Client: The target is a DUF6894 family protein from Phyllobacterium. Where does my antibody Fv sit on it?

Target sequence: MPSFRFEFHEGTKNNDITVEFIDHEAALAEAKRAAGKMLVDSAIDPAEWLIRVYNDSEELIGTIFRNDLLNG

Starting Fv: VH: EVQLLESGGGLVQPGGSLRLSCAVSGITFSESYMNWVRQAPGKGLEWIGIIWSNGDTNYATWAKGRFTISRDNSKNTVYLQMNSLRAEDTAVYYCARSLIYRKVPRGIDLWGQGTLVTVSS VL: DIQMTQSPSSVSASVGDRVTITCQSSPSSPTVLLSWYQQKPGKAPKLLIYEAFSLQSGVPSRFSGSGSGTDFTLTISSLQPEDFATYYCGGYFSSLKISTFGGGTKVEIK

Consultant: The site is mainly a strand surface, where charged E7, D16 and R52 lie alongside H9, W49, L50 and L60, bordered by loops and a helix carrying N67 and D68. The structures and binding outcomes here are all predictions, with no measurements behind them. Binder residues are marked HC for heavy chain or LC for light chain, numbered sequentially along each; unmarked residues are the target's.

Client: What happens with HC R106→Y in CDR-H3 and LC F53→M in CDR-L2?

Consultant: This mutant is predicted to impair binding severely. In the starting design, HC R106 forms a salt bridge with E7, while the LC F53 ring rests against H9, G11, E48, W49 and L50. Losing either the charge or the ring could be responsible, but the mutant has no reliable pose to inspect.

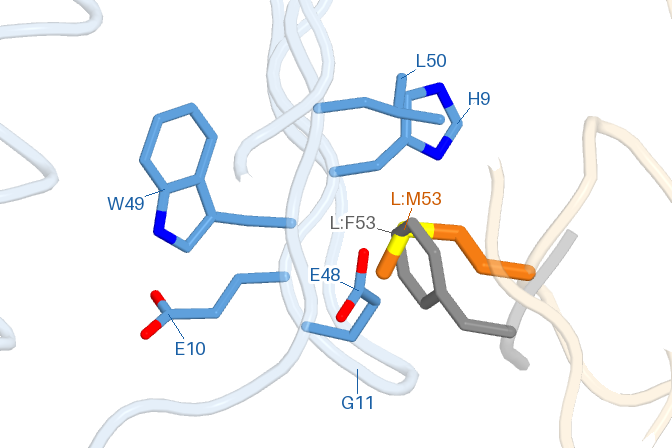
LC F53→M near H9, W49 and L50, with the old side chain gray, the new one orange and target residues blue. These views use one predicted model apiece and draw its polar contacts as dashes; the text follows the consensus of the predictions, so the two can differ.

Client: How about LC S94→D and LC S99→T, both in CDR-L3?

Consultant: Together they are predicted to improve binding, and become the running best. LC D94 keeps the serine's contact with L60 and adds a hydrogen bond to its backbone, while LC position 99 makes no lasting contact either way. Elsewhere, the LC V32 backbone gains a hydrogen bond to R52. The aspartate is the likelier contributor, though it is not isolated.

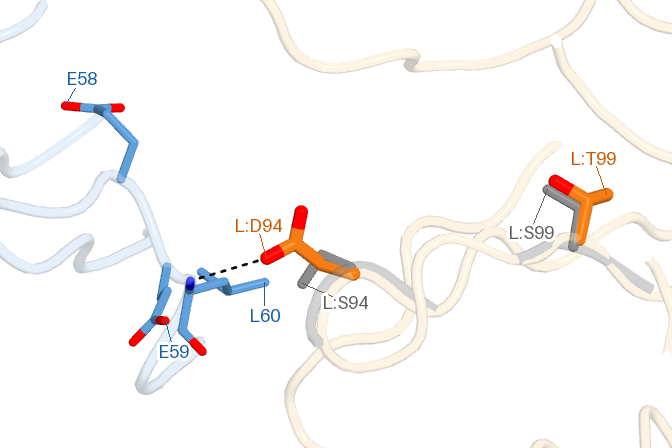
LC S94→D and LC S99→T, shown with E58, E59 and L60.

Client: And LC T31→E, in CDR-L1?

Consultant: Binding is predicted to improve, so the edit is carried forward. The threonine lies against L60; the longer glutamate also reaches G62 and hydrogen-bonds to T63. That reach apparently outweighs the loss of backbone hydrogen bonds from LC P30 to T63 and LC V32 to R52.

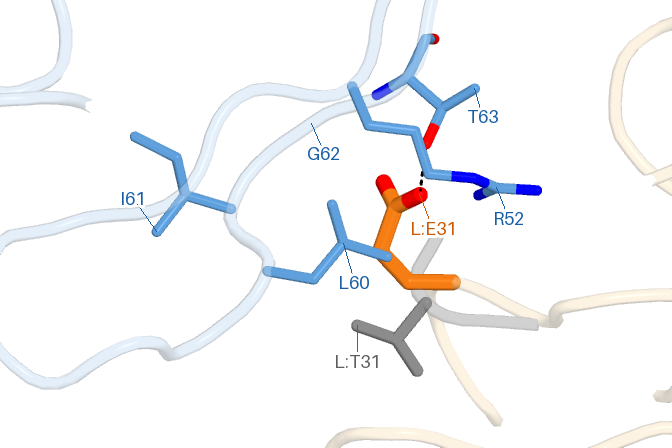
LC T31→E beside L60, G62 and T63.

Client: What do LC S54→G and LC L55→E do in CDR-L2?

Consultant: They are predicted to impair binding greatly. LC S54 hydrogen-bonds to the G11 backbone and leans on T12, whereas glycine only grazes G11. LC position 55 skims T12 before and after. The missing hydroxyl is a plausible cause, though a looser loop or the added charge may contribute.

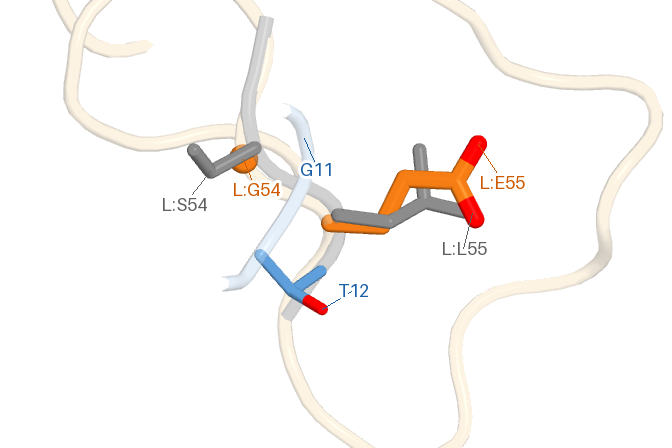
LC S54→G and LC L55→E next to G11 and T12.

Client: Suppose HC Y101→R, in CDR-H3, comes with LC F53→P.

Consultant: Predicted binding is badly impaired. In the running best, HC Y101 lies across E7, H9, N14 and D16, hydrogen-bonding to D16. The mutant cannot be placed with confidence. Proline removes the LC F53 ring and constrains the backbone, which may matter, but its effect cannot be separated from the arginine's.

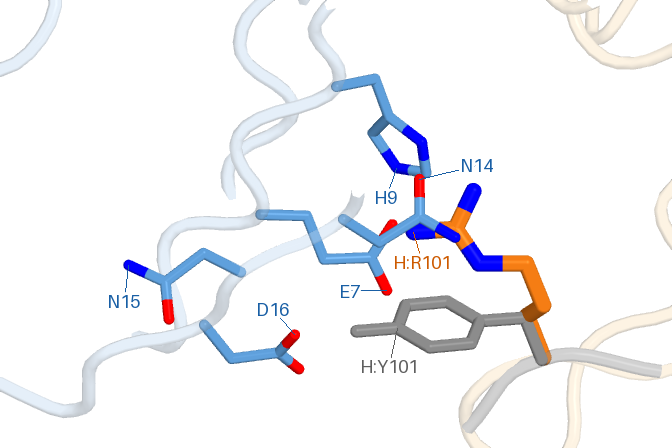
HC Y101→R laid onto the earlier design's pose, near E7, H9, N14 and D16.

Client: What about LC E51→A alone, in CDR-L2?

Consultant: That is predicted to impair binding sharply. LC E51 touches H9 and forms a salt bridge with R52; with alanine, no dependable pose emerges. The charge pairing seems worth much more than any repulsion from nearby E7.

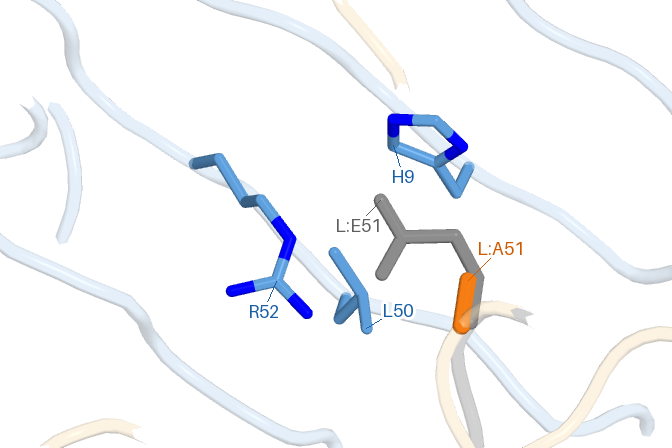
LC E51→A on the earlier design's pose, with H9, L50 and R52.

Client: How does LC F53→I fare?

Consultant: It is predicted to impair binding. Isoleucine still meets H9, E48, W49 and L50, but loses G11. Other contacts shift too: HC R106 gains a hydrogen bond to Y54 and LC E51 to H9, while HC Y101 leaves H9 and HC V104 leaves Y54. A branched aliphatic group probably fits this patch less well than a flat ring.

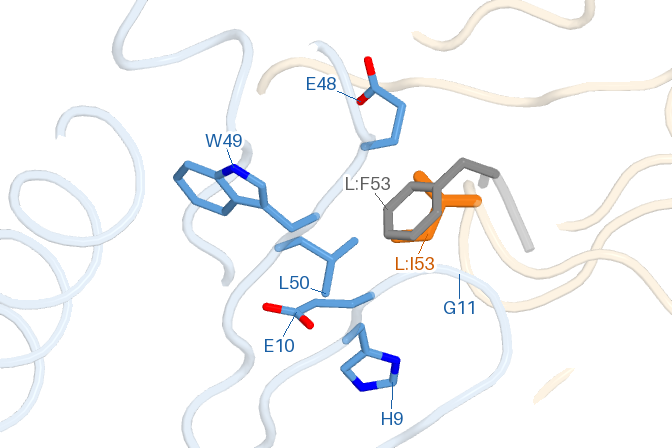
LC F53→I against H9, G11, E48, W49 and L50.

Client: And LC E31→N with the framework edit LC Y50→R?

Consultant: Predicted binding is essentially unchanged, and the running best stays. LC N31 still contacts L60 and G62, and hydrogen-bonds to both the side chain and backbone of T63. LC R50 bonds to the backbone of T12, a residue the tyrosine merely brushes. LC position 31 may therefore need hydrogen bonding more than charge, although the edits could be offsetting each other.

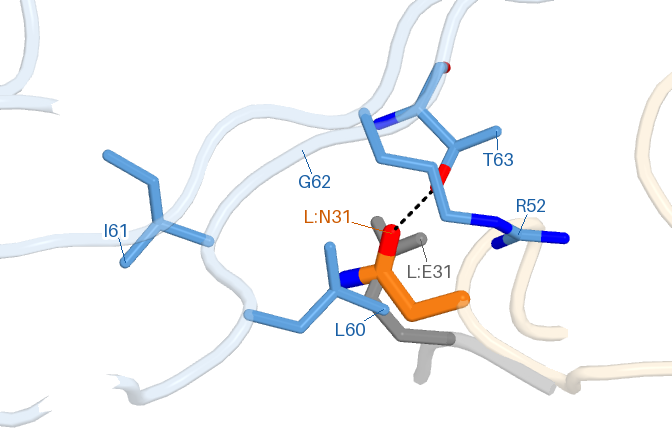
LC E31→N with L60, G62 and T63.

Client: What comes of HC Y101→Q plus LC P30→G, in CDR-L1?

Consultant: This pair is predicted to improve binding and joins the running best. Glutamine gives up the tyrosine's broad contact, only brushing H9 and N14. Its neighbor HC R102 now lies against E7 and N15, hydrogen-bonds to N14 and stops pressing on R5. Perhaps the slimmer residue lets that arginine settle better. Neither residue at LC position 30 holds a steady contact, but glycine's flexibility could also contribute.

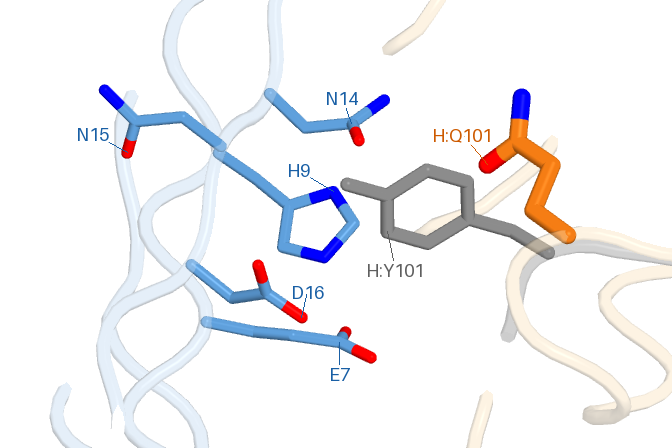
HC Y101→Q near E7, H9, N14, N15 and D16.

Client: Take HC R102→G together with LC E51→N.

Consultant: The prediction is a major impairment of binding. Each edit removes a salt bridge, HC R102 with D16 and LC E51 with R52, and the mutant has no trustworthy pose. This agrees with the alanine result at LC position 51, but leaves the arginine's own share unknown.

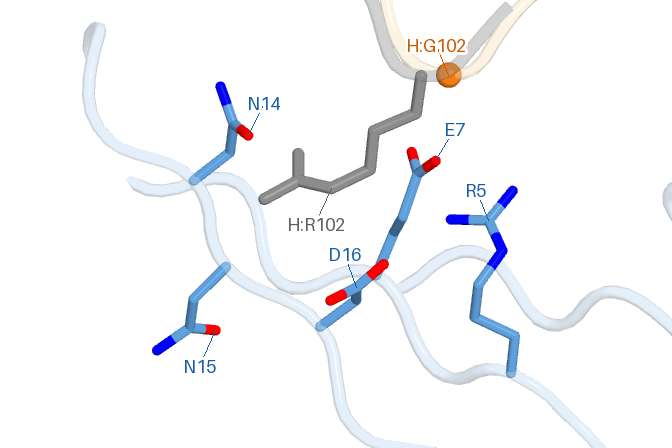
HC R102→G overlaid on the earlier design's pose, beside R5, E7, N14 and D16.

Client: What does LC F53→Y do by itself?

Consultant: It is predicted to impair binding heavily. Phenylalanine fits against the patch around H9, W49 and L50, yet adding just a hydroxyl leaves the complex without a convincing arrangement. The hydroxyl may lack room or a hydrogen-bonding partner there.

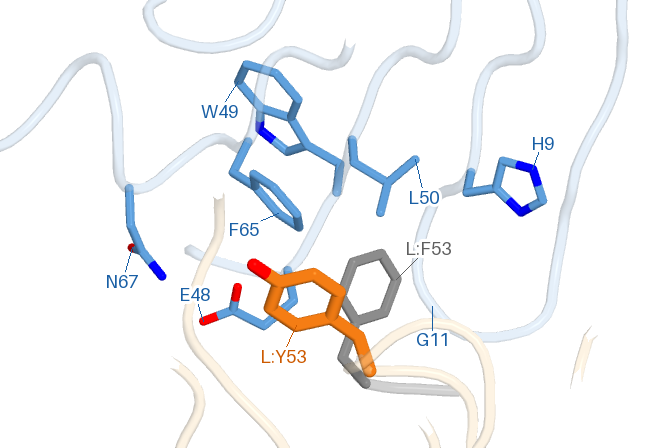
LC F53→Y on the earlier design's pose, among H9, W49, L50, F65 and N67.

Client: How about LC L55→F with LC D94→E?

Consultant: Binding is predicted to be strongly impaired. LC E94 still touches L60 but loses the backbone hydrogen bond, and LC F55, like the leucine, hardly reaches T12. HC R102 also loses E7 and N15, and LC S54 loses T12. Glutamate may be too long to place its carboxylate well, though the bulkier LC F55 could share the blame.

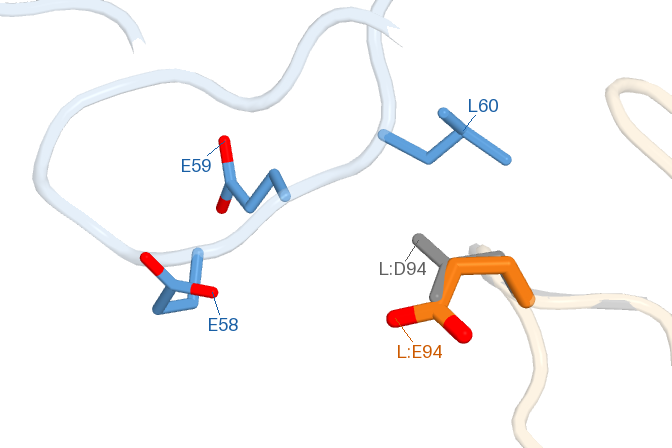
LC D94→E alongside E58, E59 and L60.

Client: And LC V32→I, in CDR-L1, combined with LC F53→Y?

Consultant: That combination is predicted to impair binding severely. In the current running best, LC V32 again has its backbone hydrogen bond to R52; the mutant's placement is too uncertain to say whether it survives. The tyrosine alone could explain the result, and isoleucine offers no rescue.

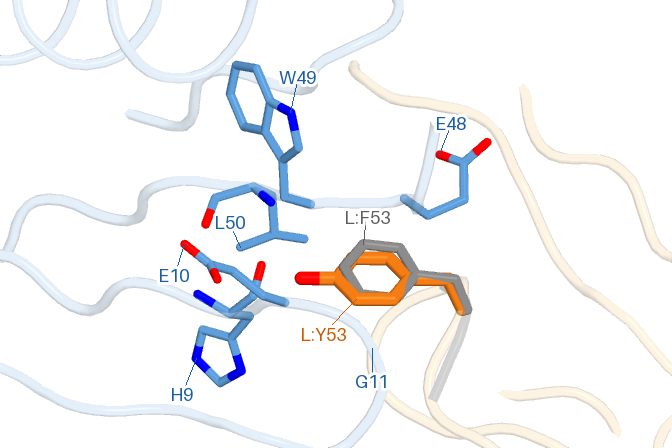
LC F53→Y laid onto the earlier design's pose, near H9, G11, W49 and L50.

Client: What if LC F53→Y is paired with LC L55→V?

Consultant: Here too, predicted binding is greatly impaired. The tyrosine keeps E48 and L50 and picks up F65, but loses H9, G11 and W49, while valine only skims T12. LC S54 also slips off T12, and HC R102 off E7 and N15. This suggests that the hydroxyl displaces the ring from its seat.

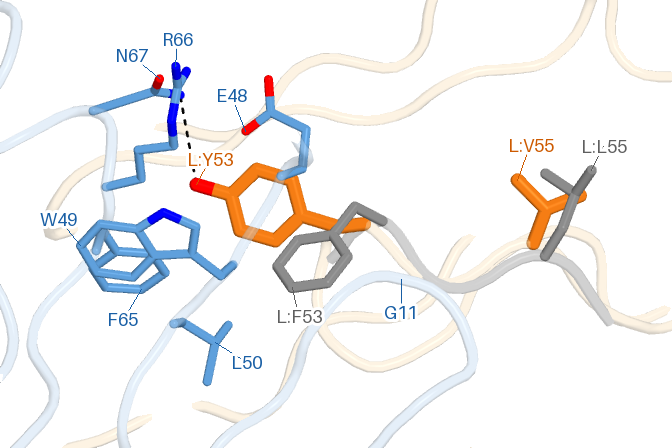
LC F53→Y and LC L55→V, shown with G11, E48, L50 and F65.

Client: What is the effect of LC V32→Q and LC D94→I?

Consultant: They are predicted to impair binding by a wide margin. Isoleucine's side chain cannot make the aspartate's hydrogen bond to the L60 backbone, and glutamine might disturb the loop that presents LC V32 to R52. Without a credible pose, both remain inferences.

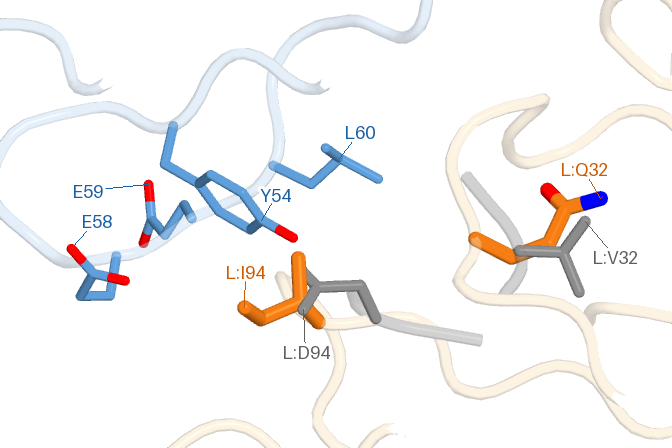
LC D94→I and LC V32→Q near Y54, E58, E59 and L60.

Client: And LC V32→Y with LC F53→N?

Consultant: A large impairment of binding is predicted. Small, polar asparagine is unlikely to cover the phenylalanine's patch, and tyrosine adds bulk near R52. No reliable pose is available to tell these effects apart.

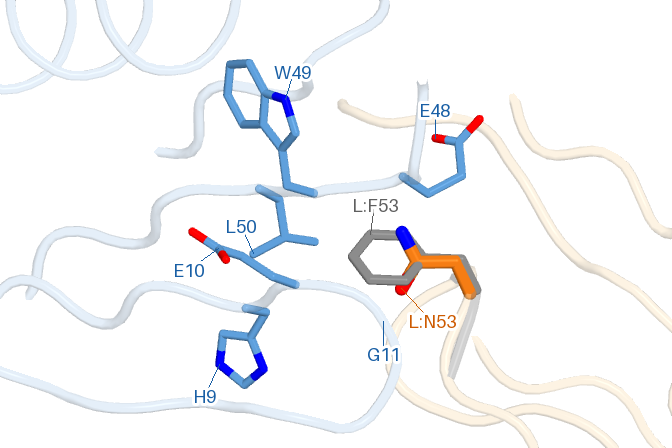
LC F53→N on the earlier design's pose, with H9, G11, E48, W49 and L50.

Client: Which design comes out best overall?

Consultant: The one carrying HC Y101→Q, LC P30→G, LC T31→E, LC S94→D and LC S99→T. It is predicted to bind far better than the start, with a confidently modelled interface.

Its sequence is: VH: EVQLLESGGGLVQPGGSLRLSCAVSGITFSESYMNWVRQAPGKGLEWIGIIWSNGDTNYATWAKGRFTISRDNSKNTVYLQMNSLRAEDTAVYYCARSLIQRKVPRGIDLWGQGTLVTVSS VL: DIQMTQSPSSVSASVGDRVTITCQSSPSSGEVLLSWYQQKPGKAPKLLIYEAFSLQSGVPSRFSGSGSGTDFTLTISSLQPEDFATYYCGGYFDSLKITTFGGGTKVEIK

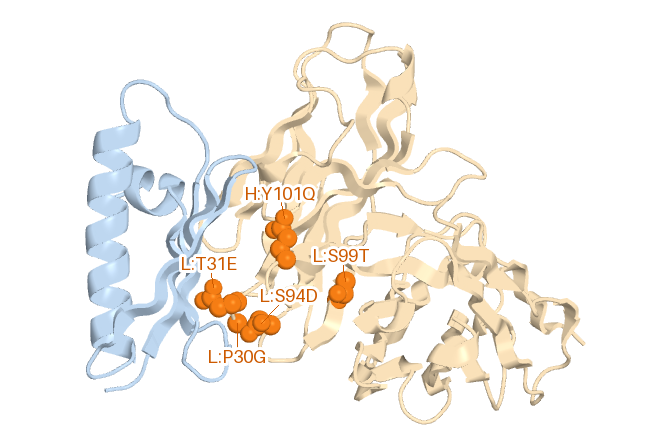
The whole final complex, with the target pale blue, the binder pale orange and side chains that differ from the start as orange spheres.

Client: So what does this target want from a binder?

Consultant: The predictions most clearly favor phenylalanine at LC position 53, against H9, G11, W49 and L50, and glutamate at LC position 51, paired with R52. They also favor a polar side chain at LC position 31 that reaches T63.

On the less direct evidence of paired edits, they favor LC D94 and LC S54, short side chains that hydrogen-bond to the target's backbone, and arginines at HC positions 102 and 106 facing D16 and E7, with glutamine at HC position 101. The framework stretch from LC G67 to LC G69 meets N67 and D68, and LC F72 meets F65, but no edit tests them.

Avoid removing the salt bridges or those short hydrogen-bonding side chains, and avoid replacing LC F53, where even tyrosine is predicted to impair binding severely.